# Reading a nanobody interface with PCC7424_1324, one mutation at a time

The surface our nanobody covers belongs to PCC7424_1324, a UPF0102 protein from Cyanophyceae. It takes in a helical face, a loop carrying leucine and phenylalanine, and the C-terminal tail. Every structure and binding outcome discussed here is computed rather than measured.

Target sequence: MTTIGELGEKLVSEWLKTQEWSILQHRWRCRWGEIDIISQSTTDHSLAFIEVKTRNSRNWDSDGLLAINEKKQIKLIKSASLFLGEYPSLALFPCRFDVALVSYKKAKSSLSFQGLSEISLGKSVFWEGYQLTLNQYLESAFEVNIEL

Starting nanobody: QVQLQESGGGLVQAGGSLRLSCAASGRTSSITLMGWYRQAPGKEREFVATISRDGSTDYADSVKGRFTISRDNAKNTVYLQMNSLKPEDTAVYYCAARALERALDPGGVDVPISYWGQGTQVTVSS

This is the structural model for those sequences.
Amino acid sequence: MTTIGELGEKLVSEWLKTQEWSILQHRWRCRWGEIDIISQSTTDHSLAFIEVKTRNSRNWDSDGLLAINEKKQIKLIKSASLFLGEYPSLALFPCRFDVALVSYKKAKSSLSFQGLSEISLGKSVFWEGYQLTLNQYLESAFEVNIEL
Amino acid sequence: QVQLQESGGGLVQAGGSLRLSCAASGRTSSITLMGWYRQAPGKEREFVATISRDGSTDYADSVKGRFTISRDNAKNTVYLQMNSLKPEDTAVYYCAARALERALDPGGVDVPISYWGQGTQVTVSS
Repeated sequence: MTTIGELGEKLVSEWLKTQEWSILQHRWRCRWGEIDIISQSTTDHSLAFIEVKTRNSRNWDSDGLLAINEKKQIKLIKSASLFLGEYPSLALFPCRFDVALVSYKKAKSSLSFQGLSEISLGKSVFWEGYQLTLNQYLESAFEVNIEL
Repeated sequence: QVQLQESGGGLVQAGGSLRLSCAASGRTSSITLMGWYRQAPGKEREFVATISRDGSTDYADSVKGRFTISRDNAKNTVYLQMNSLKPEDTAVYYCAARALERALDPGGVDVPISYWGQGTQVTVSS
């Protein structure tokens, strides 16, 4: 059974493939938490650790949804570090932390089927009884300042 | 914070050998992993070999048995000994290092940061 959160993540994954990214992992779990999507650029080979936020369109507040609090940032950094330790062949590529915002609502009726290959930022698709929109994709949603 | 300098690339006949060197300078005490990647014209950059601080090594299947990665801790230098070279080994070889750097924001966490060299050309003629 596919949850709405899984549909949101799949939408983002299919969009990333159209943006010259390969998907390495879905819902990768470790002792620090879960990373929704791990992907690699096919052009510069950098890695993205992606948080997908899927919300009903009636309660949409994109500014608040883009923020990742410090506790979550620490968990994401620790999870990414563990992933890199488990995959030595990937460990040396640059990495970043991204946020994707997906909105949904119930489809009103059987609208025309649209394939996921038509996914564009801000454009609705109809899939599995929902109208889904990838509203925003924020590259480097937070940056880590290091001690010099 | 970390600078990497590759050397040892060049032209060699098939069946021959080369040794690549990568000297690390700067804040080298934070380095936990060093390795080599390569990119042939028209191909994606691919993993070749890594060596961790504790000496553990990992290799791509295509180079196992032919290539050996090693480390000289006193010189902060990593070597890639490449034997039985084939024309398909022709590529730009990049040295890379992963360091764990203390974050100021968010605090209390170490962040994996990657550093890359400029690359050195290896050409294997038939």

Residues are numbered sequentially along each chain, not by an antibody scheme. Each candidate makes one mutation in the parent sequence, meaning the best nanobody so far.

## Gly107→Ala

Does Gly107→Ala, in CDR3, disrupt association with the target?

Prediction: No, association is essentially unaffected. Glycine only grazes the target's Glu70 and Ile74. Alanine hydrogen-bonds to Glu70 through its backbone, without evident benefit, so we keep glycine.

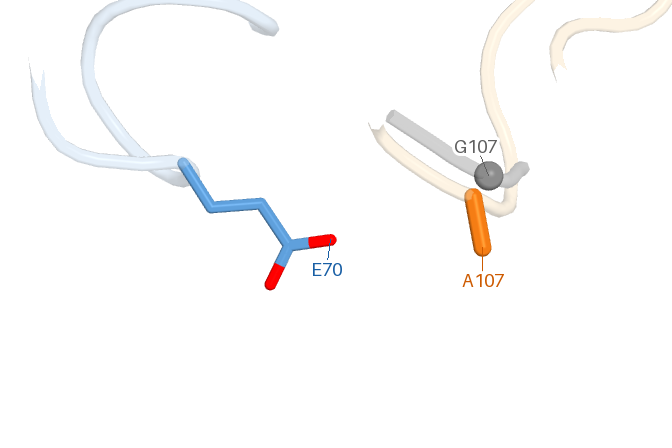
Gly107→Ala beside target Glu70, with the old residue gray, the new one orange and the target blue. In every panel, a dashed line is a polar contact in that particular model; the text goes by what most predictions agree on, which may be fewer bonds.

## Gly107→Asn

Is the larger, polar Gly107→Asn deleterious to binding?

Prediction: No, it is neutral. Like glycine, asparagine merely brushes the target's Glu70 and Ile74, suggesting that this side chain matters little. The parent sequence stands.

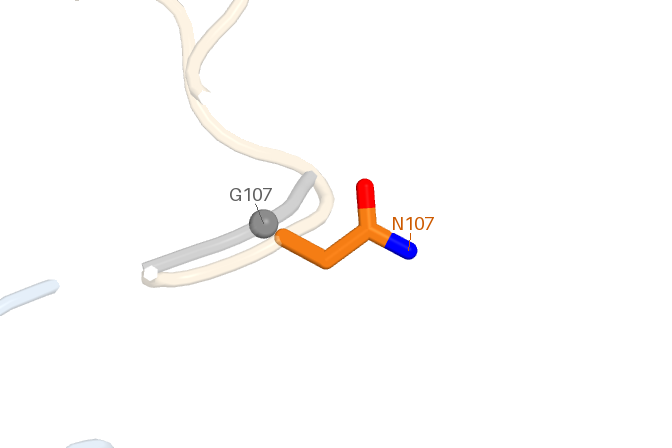
Gly107→Asn, with no target residue near enough to draw.

## Ala103→His

Does the CDR3 candidate Ala103→His bind more tightly than the parent sequence?

Prediction: No, less tightly. Alanine lies lightly against Val144, Asn145 and Ile146 in the target's tail. With histidine, the binder cannot be placed reliably, perhaps because the ring lacks room. Alanine stays.

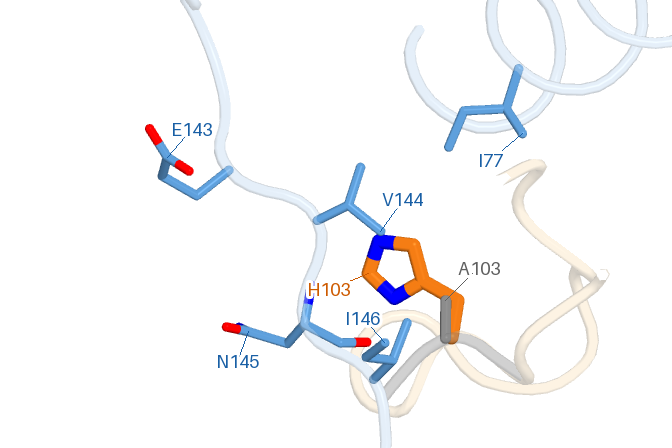
Ala103→His with target Ile77, Glu143, Val144, Asn145 and Ile146.

## Leu104→Ser

Could you say whether Leu104→Ser, also in CDR3, is favourable for binding?

Prediction: It is neither favourable nor harmful. Leucine rests against the target's Asn145, Ile146 and Glu147. Serine gives up that packing, preserves the backbone-to-backbone hydrogen bond with Asn145 and adds its own bond to that backbone. Elsewhere, binder Ser114 and Trp116 lose contacts with target Phe93. Gains and losses may cancel, and we retain leucine.

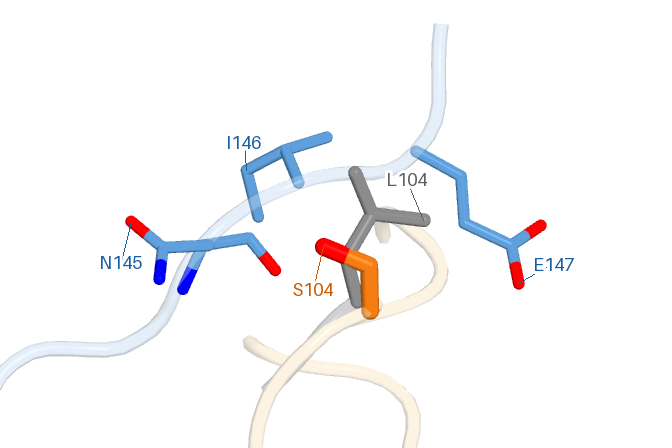
Leu104→Ser with target Asn145, Ile146 and Glu147.

## Glu101→Leu

How does the CDR3 candidate Glu101→Leu compare with the parent sequence in affinity?

Prediction: It outperforms the parent sequence. Both residues lean on the target's Ile146, but a hydrocarbon side chain probably suits this nonpolar partner better than a charged one. Binder Arg45 loses its backbone hydrogen bond to target His45, apparently an affordable cost. We carry Leu101 forward.

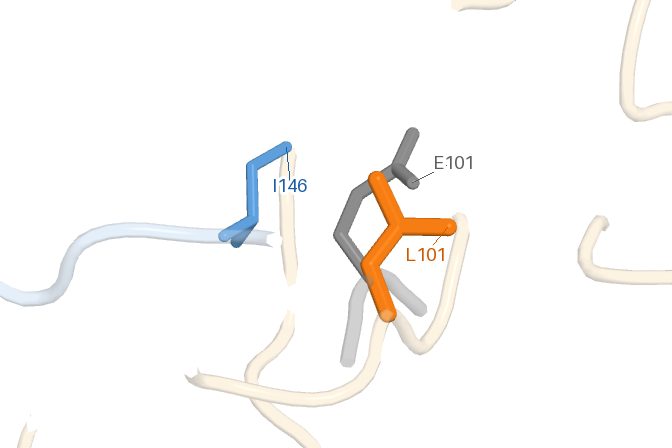
Glu101→Leu with target Ile146.

## Asp105→Asn

Does removing a CDR3 charge with Asp105→Asn disrupt association?

Prediction: No, association is much the same. Either residue pairs with the target's Asn145 backbone to backbone, which requires no particular charge. Binder Arg102 gains packing against target Glu147, to no clear advantage. The parent sequence is unchanged.

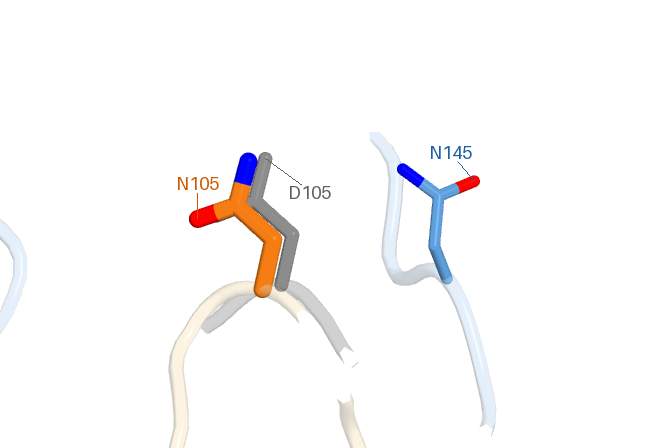
Asp105→Asn with target Asn145.

## Gly35→Asp

Is Gly35→Asp, in CDR1, deleterious to binding?

Prediction: Yes, severely. Glycine just reaches the target's Leu92, and with aspartate no dependable binding arrangement emerges. Added bulk and charge beside a hydrophobic residue are a plausible cause. We keep glycine.

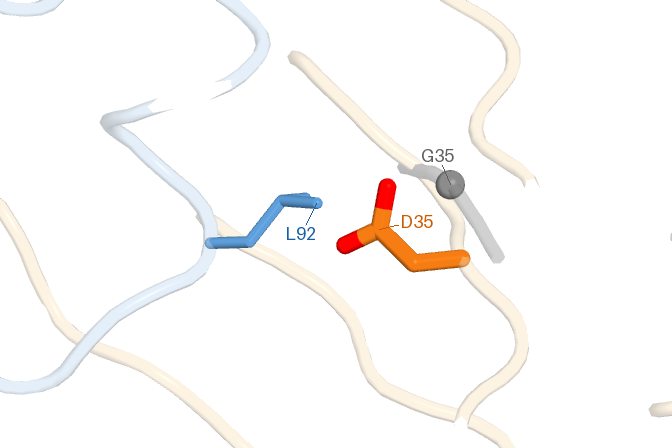
Gly35→Asp with target Leu92.

## Val109→Ala

Does the CDR3 candidate Val109→Ala hold the target more tightly than the parent sequence does?

Prediction: No, less tightly. Valine spans Ile74, Ile77 and Lys78 on the target's helix, whereas alanine reaches only Ile77. The lost nonpolar coverage seems to outweigh new packing of binder Asp105 and Pro106 against the target's tail. Valine remains.

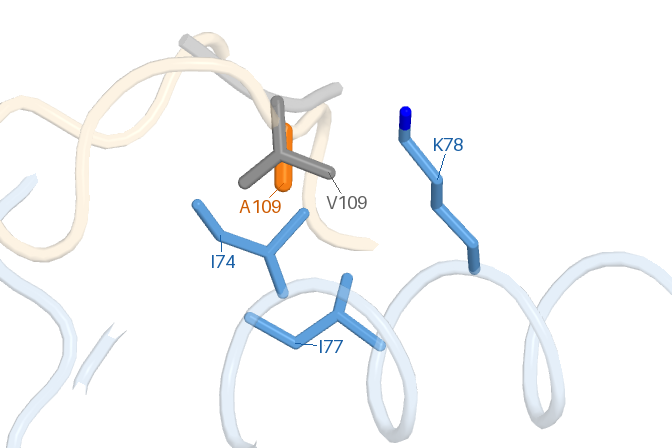
Val109→Ala with target Ile74, Ile77 and Lys78.

## Leu33→Met

Would you call Leu33→Met, in CDR1, favourable for binding?

Prediction: It is neutral. Leucine sits against the target's Leu92, and the longer methionine also reaches Ala91. Either hydrophobic side chain appears adequate, so leucine stays.

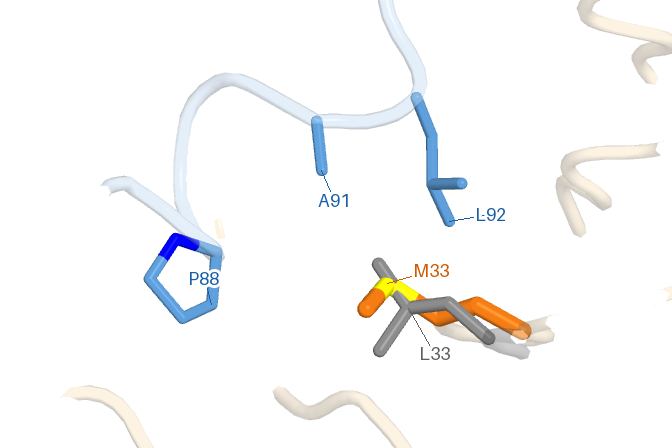
Leu33→Met with target Pro88, Ala91 and Leu92.

## Pro106→Trp

How does affinity with Pro106→Trp, in CDR3, compare with that of the parent sequence?

Prediction: It falls short. Proline contacts the target's Glu70, Ile74 and Ile77, and tryptophan adds Gln73, Phe142 and Val144. Meanwhile, binder Asp105 and Gly107 lose their backbone hydrogen bonds to target Asn145 and Glu70, respectively, and binder Val109 leaves target Ile74. The bulky ring may fit awkwardly despite touching more surface. We do not adopt it.

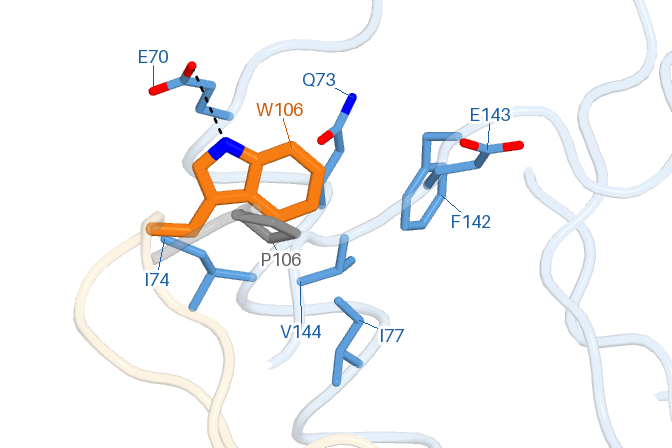
Pro106→Trp with target residues including Glu70, Gln73, Ile74, Ile77, Phe142 and Val144.

## Tyr115→Met

Does Tyr115→Met, at the end of CDR3, disrupt association?

Prediction: Yes, association is weakened. Neither residue touches the target consistently, so direct contacts do not explain this. Binder Gly107 loses its backbone hydrogen bond to target Glu70, while binder Glu44 gains a bond to target His45. Tyrosine may support the loop's shape, and we keep it.

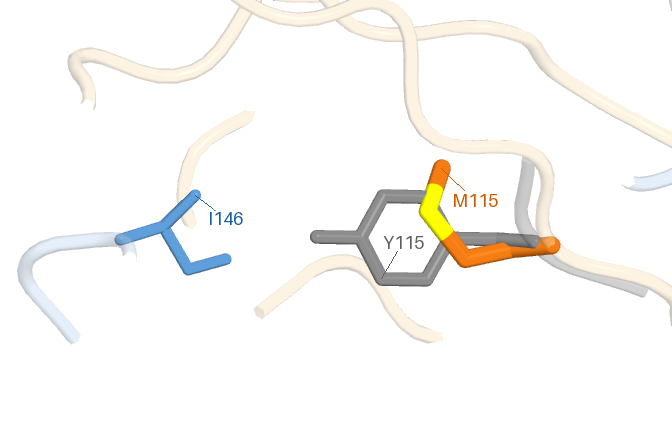
Tyr115→Met with target Ile146.

## Pro106→Leu

Is Pro106→Leu deleterious to binding?

Prediction: No, it is advantageous. Leucine retains proline's packing against the target's Glu70 and Ile74, trades Ile77 for Gln73 and Val144, and hydrogen-bonds to Glu70 through its backbone. Proline has no backbone NH to donate.

The neighbouring binder residues lose the same contacts as with tryptophan, so those losses alone cannot decide the outcome. Leucine's smaller size may permit the Glu70 bond that tryptophan does not make. Leu106 joins the parent sequence.

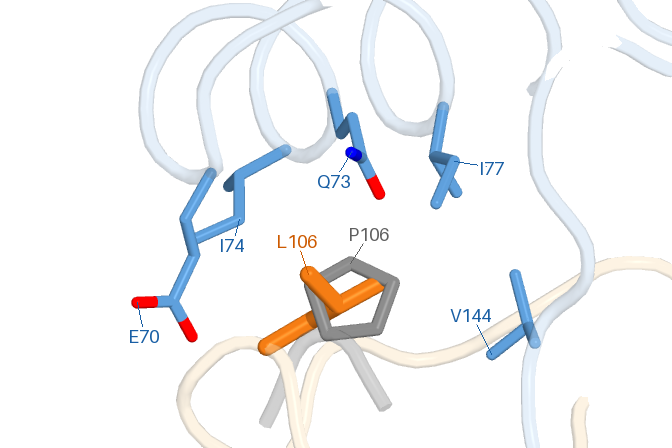
Pro106→Leu with target Glu70, Gln73, Ile74, Ile77 and Val144.

## Ser114→Met

Does the CDR3 candidate Ser114→Met bind more tightly than the parent sequence?

Prediction: No, about as tightly. Serine hydrogen-bonds to the backbone of the target's Leu92 and Phe93. Methionine instead nestles against both and Pro94, while binder Tyr37 gains a bond to the Leu92 backbone. The exchange looks even, and serine stays.

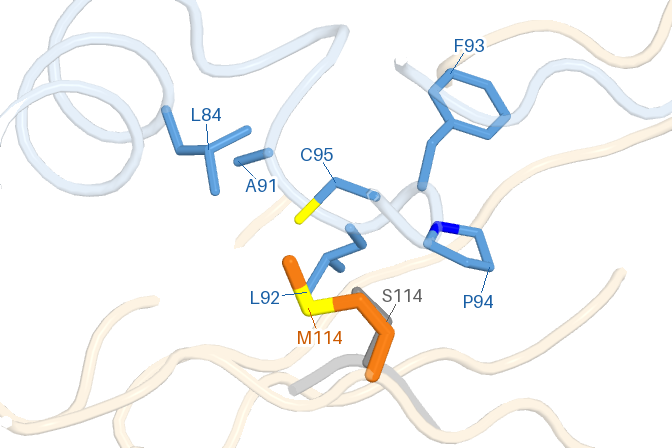
Ser114→Met with target residues including Leu92, Phe93 and Pro94.

## Pro112→Ile

Could you say whether Pro112→Ile, in CDR3, favours binding?

Prediction: No, it is strongly unfavourable. Proline rests on the target's Leu84, but the isoleucine candidate yields no trustworthy complex. Proline's ring may hold the loop in a shape that isoleucine cannot maintain. We retain proline.

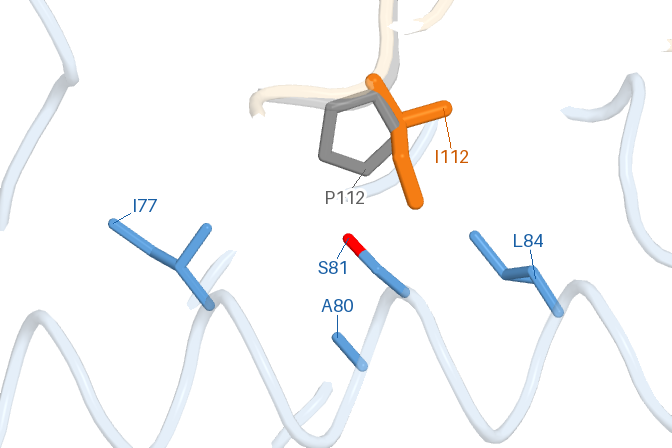
Pro112→Ile with target Ile77, Ala80, Ser81 and Leu84.

## Asp105→Asn beside Leu106

With leucine now next door, how does Asp105→Asn compare with the parent sequence in affinity?

Prediction: It outperforms the parent sequence. Aspartate now only skims the target's Val144 and Asn145. Asparagine, whose amide can donate hydrogen bonds, bonds to the backbone of target Glu143 and Asn145 and lies against Asn145. Binder Gly107 and Val109 recover their contacts with target Glu70 and Ile74, although binder Leu106 loses packing against Glu70, Ile74 and Val144.

The same mutation is neutral beside Pro106, so its value appears to depend on its neighbour. We carry Asn105 forward.

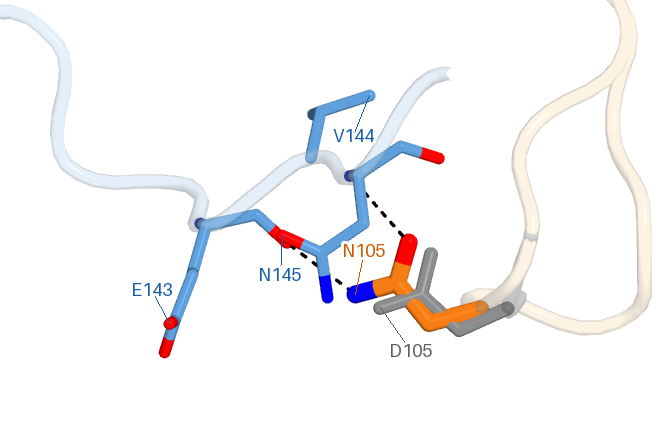
Asp105→Asn with target Glu143, Val144 and Asn145.

## Glu101→Leu, Asp105→Asn and Pro106→Leu together

The best design overall combines these mutations. Its interface is modelled with confidence, and it is predicted to bind far better than the starting nanobody.

Final nanobody: QVQLQESGGGLVQAGGSLRLSCAASGRTSSITLMGWYRQAPGKEREFVATISRDGSTDYADSVKGRFTISRDNAKNTVYLQMNSLKPEDTAVYYCAARALLRALNLGGVDVPISYWGQGTQVTVSS

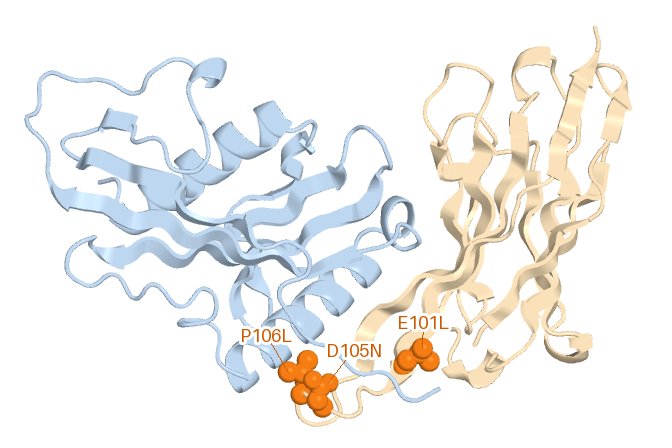
The final complex, with the target pale blue, the binder pale orange and its Leu101, Asn105 and Leu106 side chains as orange spheres.

So what does this target want from a binder? Along its tail, the predictions favour nonpolar Leu101 against target Ile146 and, when Leu106 is present, a hydrogen-bonding amide at binder position 105. Position 104 pairs with the tail through its backbone and accepts leucine or serine.

On the helical face, they favour a medium-sized aliphatic residue at binder position 106 with its backbone bonded to target Glu70, Val109 across target Ile74, Ile77 and Lys78, and Pro112 on target Leu84. Around the target's Leu92 and Phe93, the modelled interface uses the binder's nonpolar Leu33 and Ala96 and aromatic Tyr37 and Trp116, while position 114 can offer either hydrogen bonds or packing.

The predictions argue against enlarging the binder's small Gly35 to aspartate or Ala103 to histidine, placing tryptophan at 106, or trimming Val109 to alanine. They also favour keeping Pro112 and Tyr115, although the tyrosine has no steady contact with the target.